# Nanobody mutations against a TonB family protein, one position at a time

A tryptophan on a β-strand is the most distinctive residue of this site: a broad aromatic face beside an arginine, at one end of a patch that also takes in a polar strand and the leucine-lined side of a helix. The target is a TonB family protein from Burkholderiales, and the sequence here may be only one domain of it. The binder is a nanobody. Everything below, structures and outcomes alike, is a model's prediction; nothing has been measured at the bench.

Target sequence: MAVESTPSASPAPSNAASATATTSATSSATLVSASAPSGPPGPPAPRIELPSASARYLNNPPPRYPPLSRRLGEQGKVVLRVRIEVDGTASQAEIHTSSGYARLDQTALQTVLTWRYVPGTRNGVPEAMWFNIPINFVLE

Starting nanobody: QVQLVESGGGLVQVGGSLRLSCVVSGSDISYKSIGWYRQAPGKRREMVADIYAGGRANYAGSVKGRFTISRDNAKKTSYLQMNNVKPEDTGVYYCRLSSPNDYWGQGTQVTVSS

The two are predicted to dock like this:
Amino acid sequence: MAVESTPSASPAPSNAASATATTSATSSATLVSASAPSGPPGPPAPRIELPSASARYLNNPPPRYPPLSRRLGEQGKVVLRVRIEVDGTASQAEIHTSSGYARLDQTALQTVLTWRYVPGTRNGVPEAMWFNIPINFVLE
Amino acid sequence: QVQLVESGGGLVQVGGSLRLSCVVSGSDISYKSIGWYRQAPGKRREMVADIYAGGRANYAGSVKGRFTISRDNAKKTSYLQMNNVKPEDTGVYYCRLSSPNDYWGQGTQVTVSS
């Protein structure tokens, strides 16, 4: 009956390259314990914002529980990998982690392809991205 | 093994029509995007159209209004209907199945003659 959808946690390594940490050429005096950065810093790491399916205005209904799966007591969590385009639609999807039941997996695939998304961005510019979507099929 | 086979190319007069087909074997296409690309001699391969798993189609500006992409998932086939063809439409047309790895067909030649 109940289906929950939560975005996958993003892998979190922010690239904290502090280009100002290196010191170098003016080390001949005690006042020079750290070399000032003297050139332009290297390009900053791109800021990536992942797609989202959770905003209320998107009206993304959960997958319907397949009736035969309910009758057979089939439950499980499926993680889908979905390609979210810059226009906020899904262009394709695949099973990342199966629920163990093909019927549940297929229902989830069909559903997420109908959803609307906030597209991901790179440095504020929309960009197509893969996005992991967990869906949990639970009987009450 | 996934294979894509295009067909339907040939000689067509300016203003005429032609329908290309791309048959996919070795994979279900129901949840995958399919695209058509073309390459004229001496030019880069360029996107012509694609169609998402949900059926939404996108077109290059140069073909919008003249070409229509469609898909039949039961037959594992995509179609490219080319209407009102122009000399610049001459080239080899390839279909592409997007997944973590790209799959391409061998291509079908379209030649637009006056």

Binder numbering simply runs along the chain, not by an antibody scheme. The tryptophan is the target's Trp130, next to Arg81. The polar strand is Ser91 to Glu94, the helix offers Gln106, Leu109, Gln110 and Leu113, and a loop brings Glu85 and Asp87. In the starting design, the binder's CDR1 and CDR2 do most of the work. Each mutation below is made on the best design so far.

## A53I in CDR2

Our model suggests that A53I strongly hinders recognition of the target, so Ala53 stays. In the best design so far, this small residue pairs backbone to backbone with the target's Ser91, while its methyl group rests against Leu113 on the helix. With isoleucine the model can't settle on a clear placement, so no new contacts can be read. A likely reason is bulk: the larger side chain may not fit where alanine does.

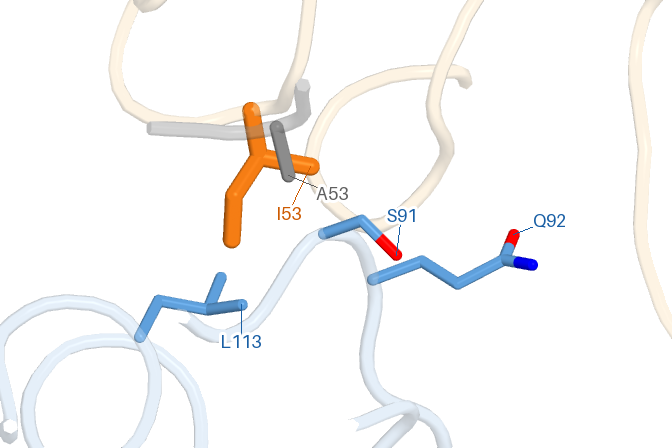
A53I laid onto the earlier design's pose, with the target's Ser91, Gln92 and Leu113 in blue, the old side chain in gray and the new one in orange. In every panel, a dashed line is a polar contact in that particular model; some don't hold up in repeat predictions, and the text doesn't count them.

## Y31R in CDR1

Y31R likely disfavors complex formation, and by a wide margin; Tyr31 is kept. Tyr31 shares a backbone-to-backbone hydrogen bond with the target's Ala93, makes another hydrogen bond to Gln106, and lies against Gln106, Leu109, Gln110 and Leu113. The arginine version gives no trustworthy pose. Swapping an aromatic ring for a charged chain probably suits the leucines poorly.

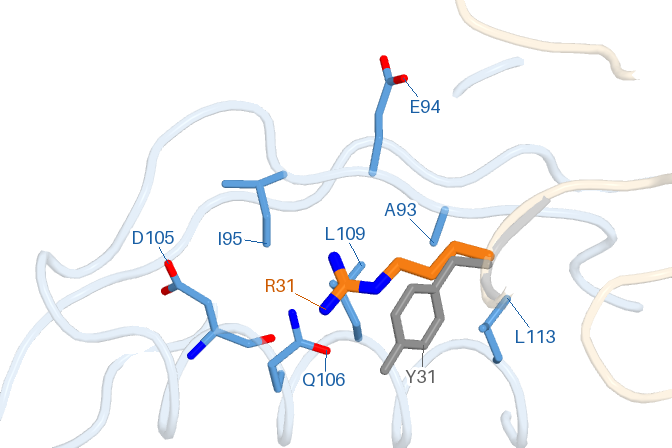
Y31R laid onto the earlier design's pose, with the target's Ala93, Glu94, Ile95, Asp105, Gln106, Leu109 and Leu113.

## S99N in CDR3

If S99N goes ahead, the best design so far will plainly remain the better predicted binder of the target, so the mutation is dropped. Ser99 has only a glancing contact with the target's Gln92, and the asparagine variant isn't placed with any confidence. There is little contact to lose here, so the contacts don't explain the result. Asparagine's extra size in a tight loop is one possibility.

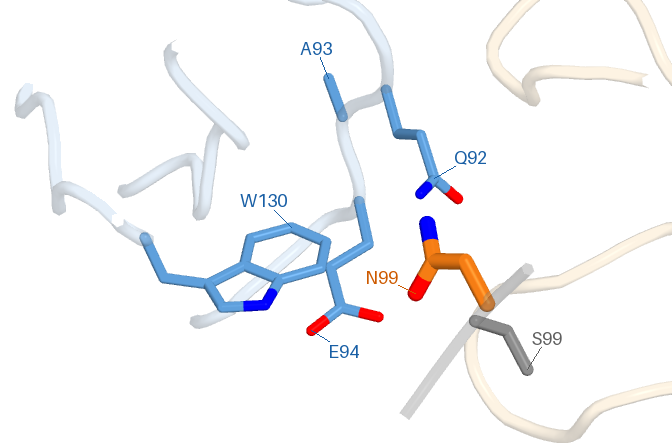
S99N, with the target's Gln92, Ala93, Glu94 and Trp130.

## A53V in CDR2

Modeling suggests that, upon A53V, the binder plainly loses affinity for the target, and alanine stays at 53. The contacts at stake are again the backbone pairing with the target's Ser91 and the touch on Leu113. Valine is smaller than isoleucine, yet the model still finds no dependable arrangement. Both results fit the idea that this spot has little room beyond a methyl group.

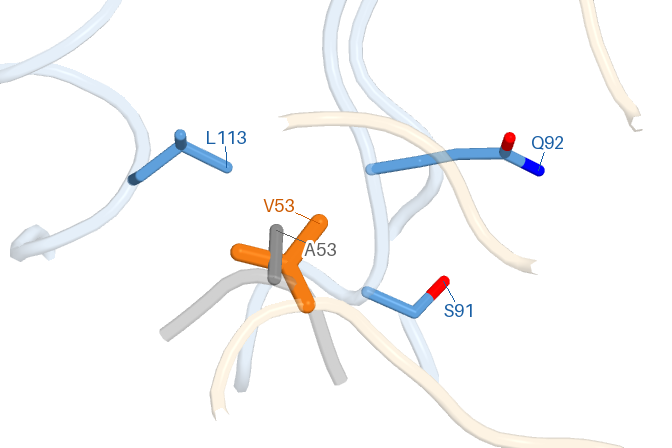
A53V, with the target's Ser91, Gln92 and Leu113.

## Y52R in CDR2

Y52R is likely a setback, and a large one, so the design isn't carried forward. Tyr52 lies over the target's Glu85 and Ser91. On paper, an arginine could pair with Glu85, but the prediction shows no reliable pose in which it does. The aromatic surface of tyrosine seems to matter more here than a chance at opposite charges.

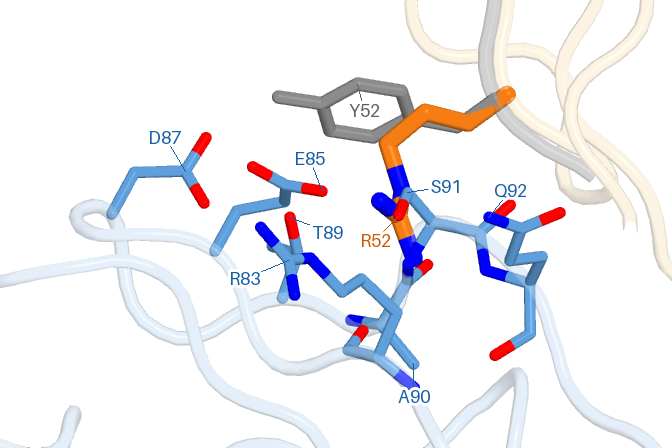
Y52R laid onto the earlier design's pose, with the target's Arg83, Glu85, Asp87, Thr89, Ala90, Ser91 and Gln92.

## S33G in CDR1

Checked S33G in silico; it looks like a clear binder downgrade, and Ser33 remains. The serine only brushes the target's Ser91 and Gln92 at this stage, and the glycine variant has no well-defined pose. Glycine removes the small polar side chain and loosens the backbone, and either could hurt. The light contacts can't say which.

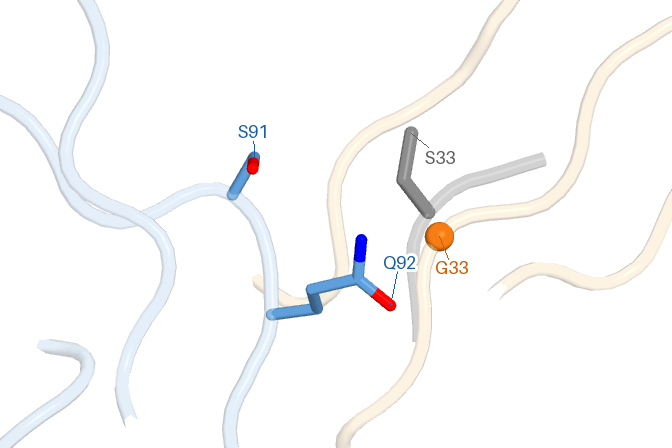
S33G, with the target's Ser91 and Gln92.

## R56N in CDR2

Our model suggests that R56N plainly hinders recognition of the target, so the arginine is retained. Arg56 forms a salt bridge with the target's Asp87, although it also sits near a like charge, the target's Arg116. Asparagine is polar but neutral, and its placement is left uncertain. Losing the positive charge that answers Asp87 is the likely cost, even if it also eases the repulsion.

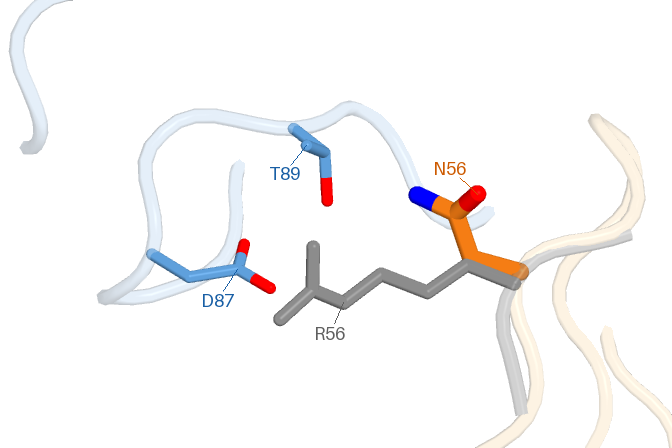
R56N, with the target's Asp87 and Thr89.

## Y52P in CDR2

Y52P likely disfavors complex formation, by a plain margin, and Tyr52 stays. The tyrosine's contacts with the target's Glu85 and Ser91 are what is at risk, and with proline the model no longer commits to a binding pose. Proline has no aromatic ring to cover these residues, and its rigid backbone may also disturb the loop.

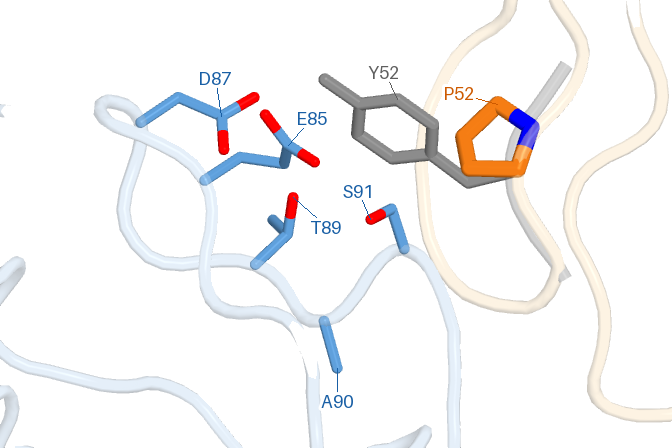
Y52P, with the target's Glu85, Asp87, Thr89, Ala90 and Ser91.

## S98G in CDR3

If S98G goes ahead, the best design so far will likely be outperformed as a binder of the target, by a plain margin. The mutation is carried forward. Position 98 itself hardly changes: serine and glycine each just graze the target's Gln92. The difference appears next door, where Ser99 now makes a hydrogen bond to Gln92 through its own backbone. Glycine's flexibility may let the loop settle into that contact.

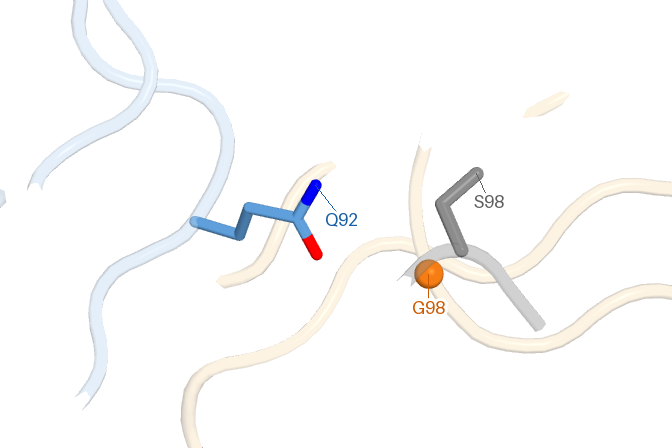
S98G, with the target's Gln92.

## P100F in CDR3

Modeling suggests that, upon P100F, the binder gains affinity for the target by a large margin, so Phe100 joins Gly98 in the best design so far. Pro100 makes only slight contact with the target's Arg83 and Trp130. Phe100 lies against Arg81 and Trp130, and its backbone hydrogen-bonds to Glu94. Elsewhere, Ser33 now packs against Gln92 and hydrogen-bonds to it, and Ser99 gains a hydrogen bond to Glu94. An aromatic ring is a natural partner for a tryptophan and an arginine, which probably helps anchor CDR3.

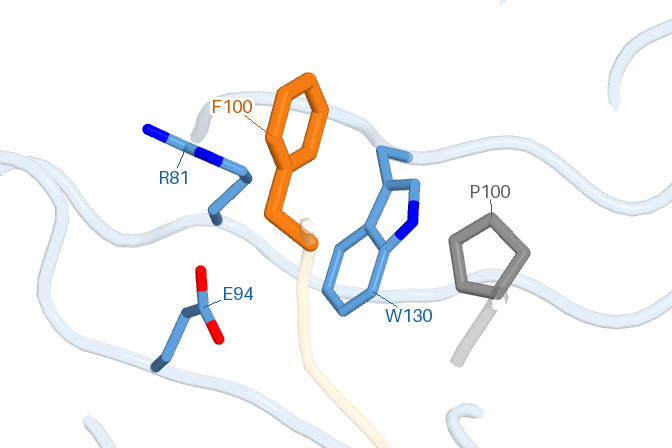
P100F, with the old binder laid onto the new pose and the target's Arg81, Glu94 and Trp130.

## Y52L in CDR2

Y52L is likely a setback, a large one, and the tyrosine is kept. This time the new contacts can be read: Leu52 still rests on the target's Ser91 but no longer covers Glu85, which Tyr52 does. Leucine is greasy but smaller and not aromatic. With arginine and proline also disfavored here, the tyrosine ring itself looks like the useful feature.

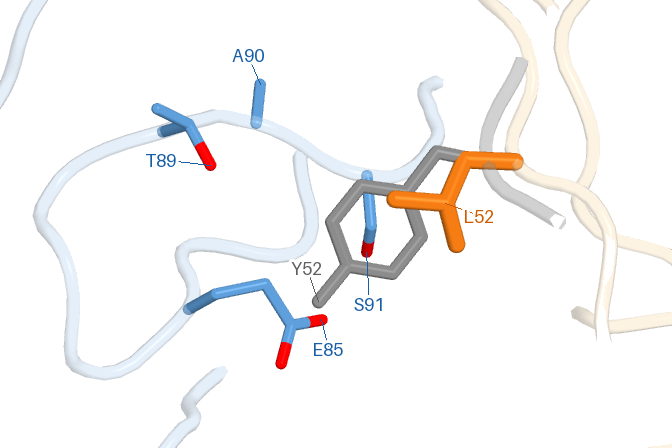
Y52L, with the target's Glu85, Thr89, Ala90 and Ser91.

## R56L in CDR2

Checked R56L in silico; it looks like a severe binder downgrade, so Arg56 stays. The salt bridge to the target's Asp87 is still in place in the best design so far, and leucine can't form one. No convincing pose emerges for the variant. An uncharged, greasy side chain facing an acidic residue is a poor match, in line with the earlier loss from asparagine.

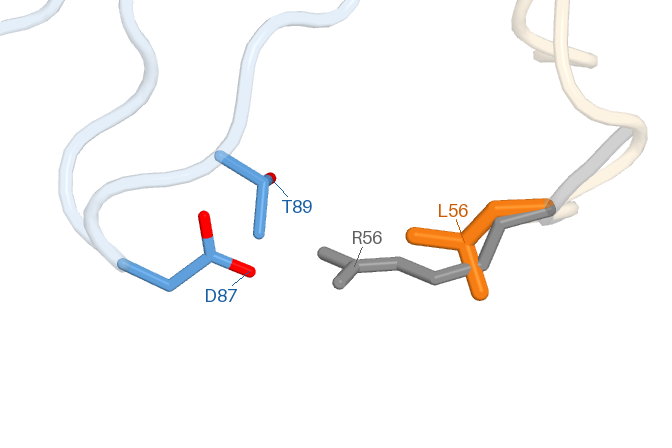
R56L laid onto the earlier design's pose, with the target's Asp87 and Thr89.

## K32Y in CDR1

Our model suggests that K32Y strongly hinders recognition of the target, and the lysine is left in place. In the best design so far, Lys32 forms a salt bridge with the target's Glu94. Tyrosine can't replace that charge pairing, and the model gives no clear position for it. The bulky ring may simply be hard to fit at this spot.

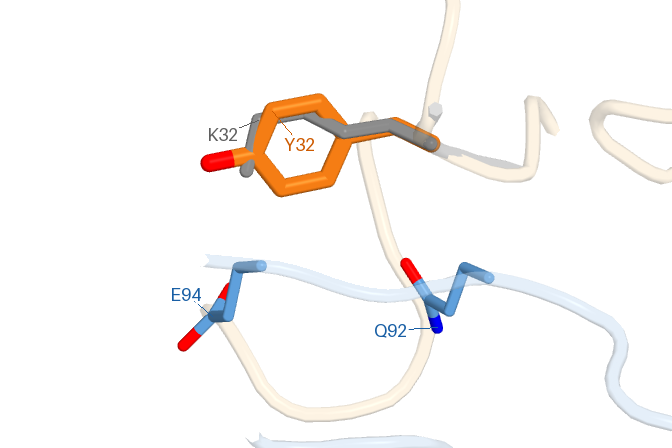
K32Y laid onto the earlier design's pose, with the target's Gln92 and Glu94.

## S99D in CDR3

S99D likely disfavors complex formation, and by a wide margin, so Ser99 is retained. Since Phe100 came in, Ser99 has had a hydrogen bond to the target's Glu94. Aspartate puts a negative charge beside that negative residue, and the pose becomes unreliable. Repulsion between the two acids is the simplest explanation.

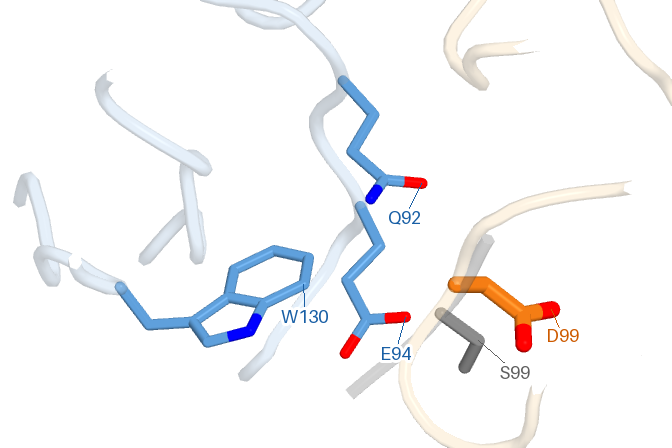
S99D, with the target's Gln92, Glu94 and Trp130.

## Y31D in CDR1

If Y31D goes ahead, the best design so far will be by far the better predicted binder of the target, and Tyr31 holds its place. It still pairs backbone to backbone with the target's Ala93 and lies against Leu109, Gln110 and Leu113, with its hydrogen bond now going to Gln110. Aspartate leaves the model without a firm pose. A short, charged side chain can't supply the ring's greasy contact with the leucines.

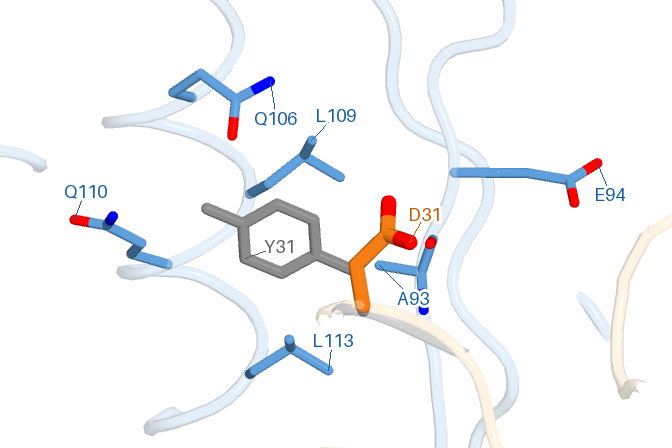
Y31D laid onto the earlier design's pose, with the target's Ala93, Glu94, Gln106, Leu109, Gln110 and Leu113.

## Y31N in CDR1

Modeling suggests that, upon Y31N, the binder loses a great deal of affinity for the target, so the tyrosine remains. The same contacts with Ala93, Leu109, Gln110 and Leu113 are at stake, and again no solid pose is found. Asparagine is neutral, so charge alone can't account for the losses at this position. The missing aromatic ring is common to all three variants.

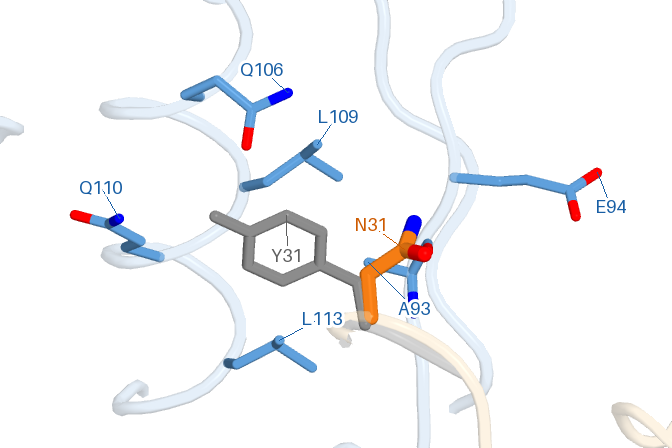
Y31N laid onto the earlier design's pose, with the target's Ala93, Glu94, Gln106, Leu109, Gln110 and Leu113.

## R56A in CDR2

R56A is likely a setback, of plain size, and it isn't carried forward. Ala56 keeps no lasting contact with the target, so the salt bridge to Asp87 is gone. Two contacts elsewhere vanish as well: Lys32's salt bridge and Ser99's hydrogen bond, both to the target's Glu94. Without its charged anchor on Asp87, the binder may sit less securely overall.

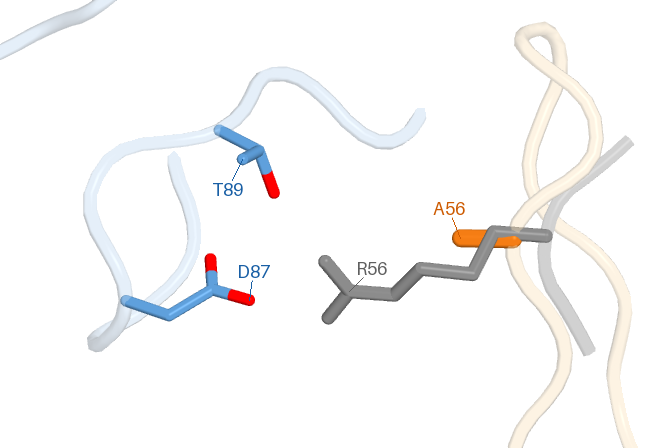
R56A, with the target's Asp87 and Thr89.

## K32S in CDR1

Checked K32S in silico; it looks like a plain binder upgrade, and Ser32 is carried forward. The change gives up Lys32's salt bridge with the target's Glu94, and Ser32 merely skims Gln92. The contacts therefore don't explain the gain. Perhaps a small, neutral residue is easier to accommodate here than a long, charged one, which would also fit the poor showing of bulky tyrosine.

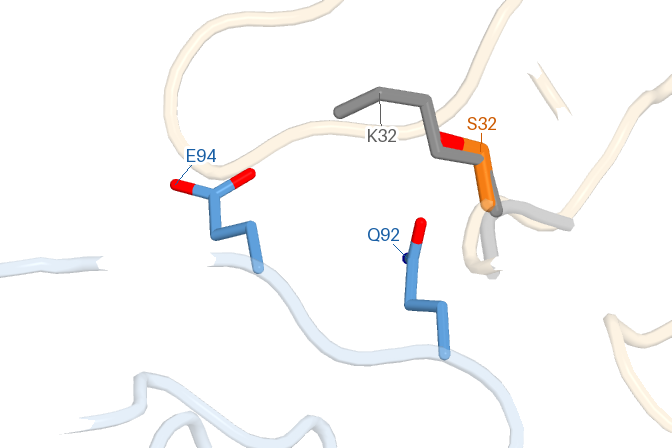
K32S, with the target's Gln92 and Glu94.

## The final design: K32S, S98G and P100F

The overall best design carries these three mutations and is predicted to be far better than the starting nanobody, with a confidently modeled interface.

Final nanobody: QVQLVESGGGLVQVGGSLRLSCVVSGSDISYSSIGWYRQAPGKRREMVADIYAGGRANYAGSVKGRFTISRDNAKKTSYLQMNNVKPEDTGVYYCRLGSFNDYWGQGTQVTVSS

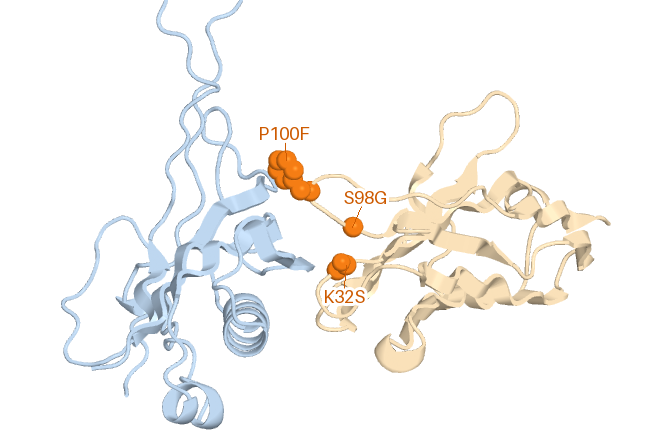
The whole final complex, with the target in pale blue, the binder in pale orange, and the side chains that differ from the start as orange spheres.

## What this target wants from a binder

The predictions favor an aromatic residue at each end of the patch. At position 31, tyrosine covers the target's Leu109 and Leu113 and bonds with Gln110, while arginine, aspartate and asparagine all fall far behind. At position 100, phenylalanine in place of proline meets Arg81 and Trp130 and brings the largest predicted gain, though no other aromatic has been tried there.

CDR2 is best left alone. Position 52 favors tyrosine over Glu85 and Ser91; arginine, proline and leucine all lose. Position 53 favors a residue as small as alanine near Leu113, since valine and isoleucine both do worse. Position 56 favors a positive charge facing Asp87, as asparagine, leucine and alanine each give up the salt bridge and fare worse.

Around Gln92 and Glu94, small residues do best. Serine is preferred to glycine at 33, and to asparagine or aspartate at 99, where an added negative charge near Glu94 looks especially costly. Glycine at 98 helps, perhaps through loop flexibility, but that rests on one mutation. Position 32 carries the most doubt: serine beats lysine despite losing a salt bridge, and tyrosine is far worse, so a visible charge pair isn't always worth keeping.

In short, the predictions favor aromatic rings on the leucines and the tryptophan, a positive charge for Asp87, and compact residues along the strand. They advise against bulk at 53, acids near Glu94, and trading away either CDR tyrosine.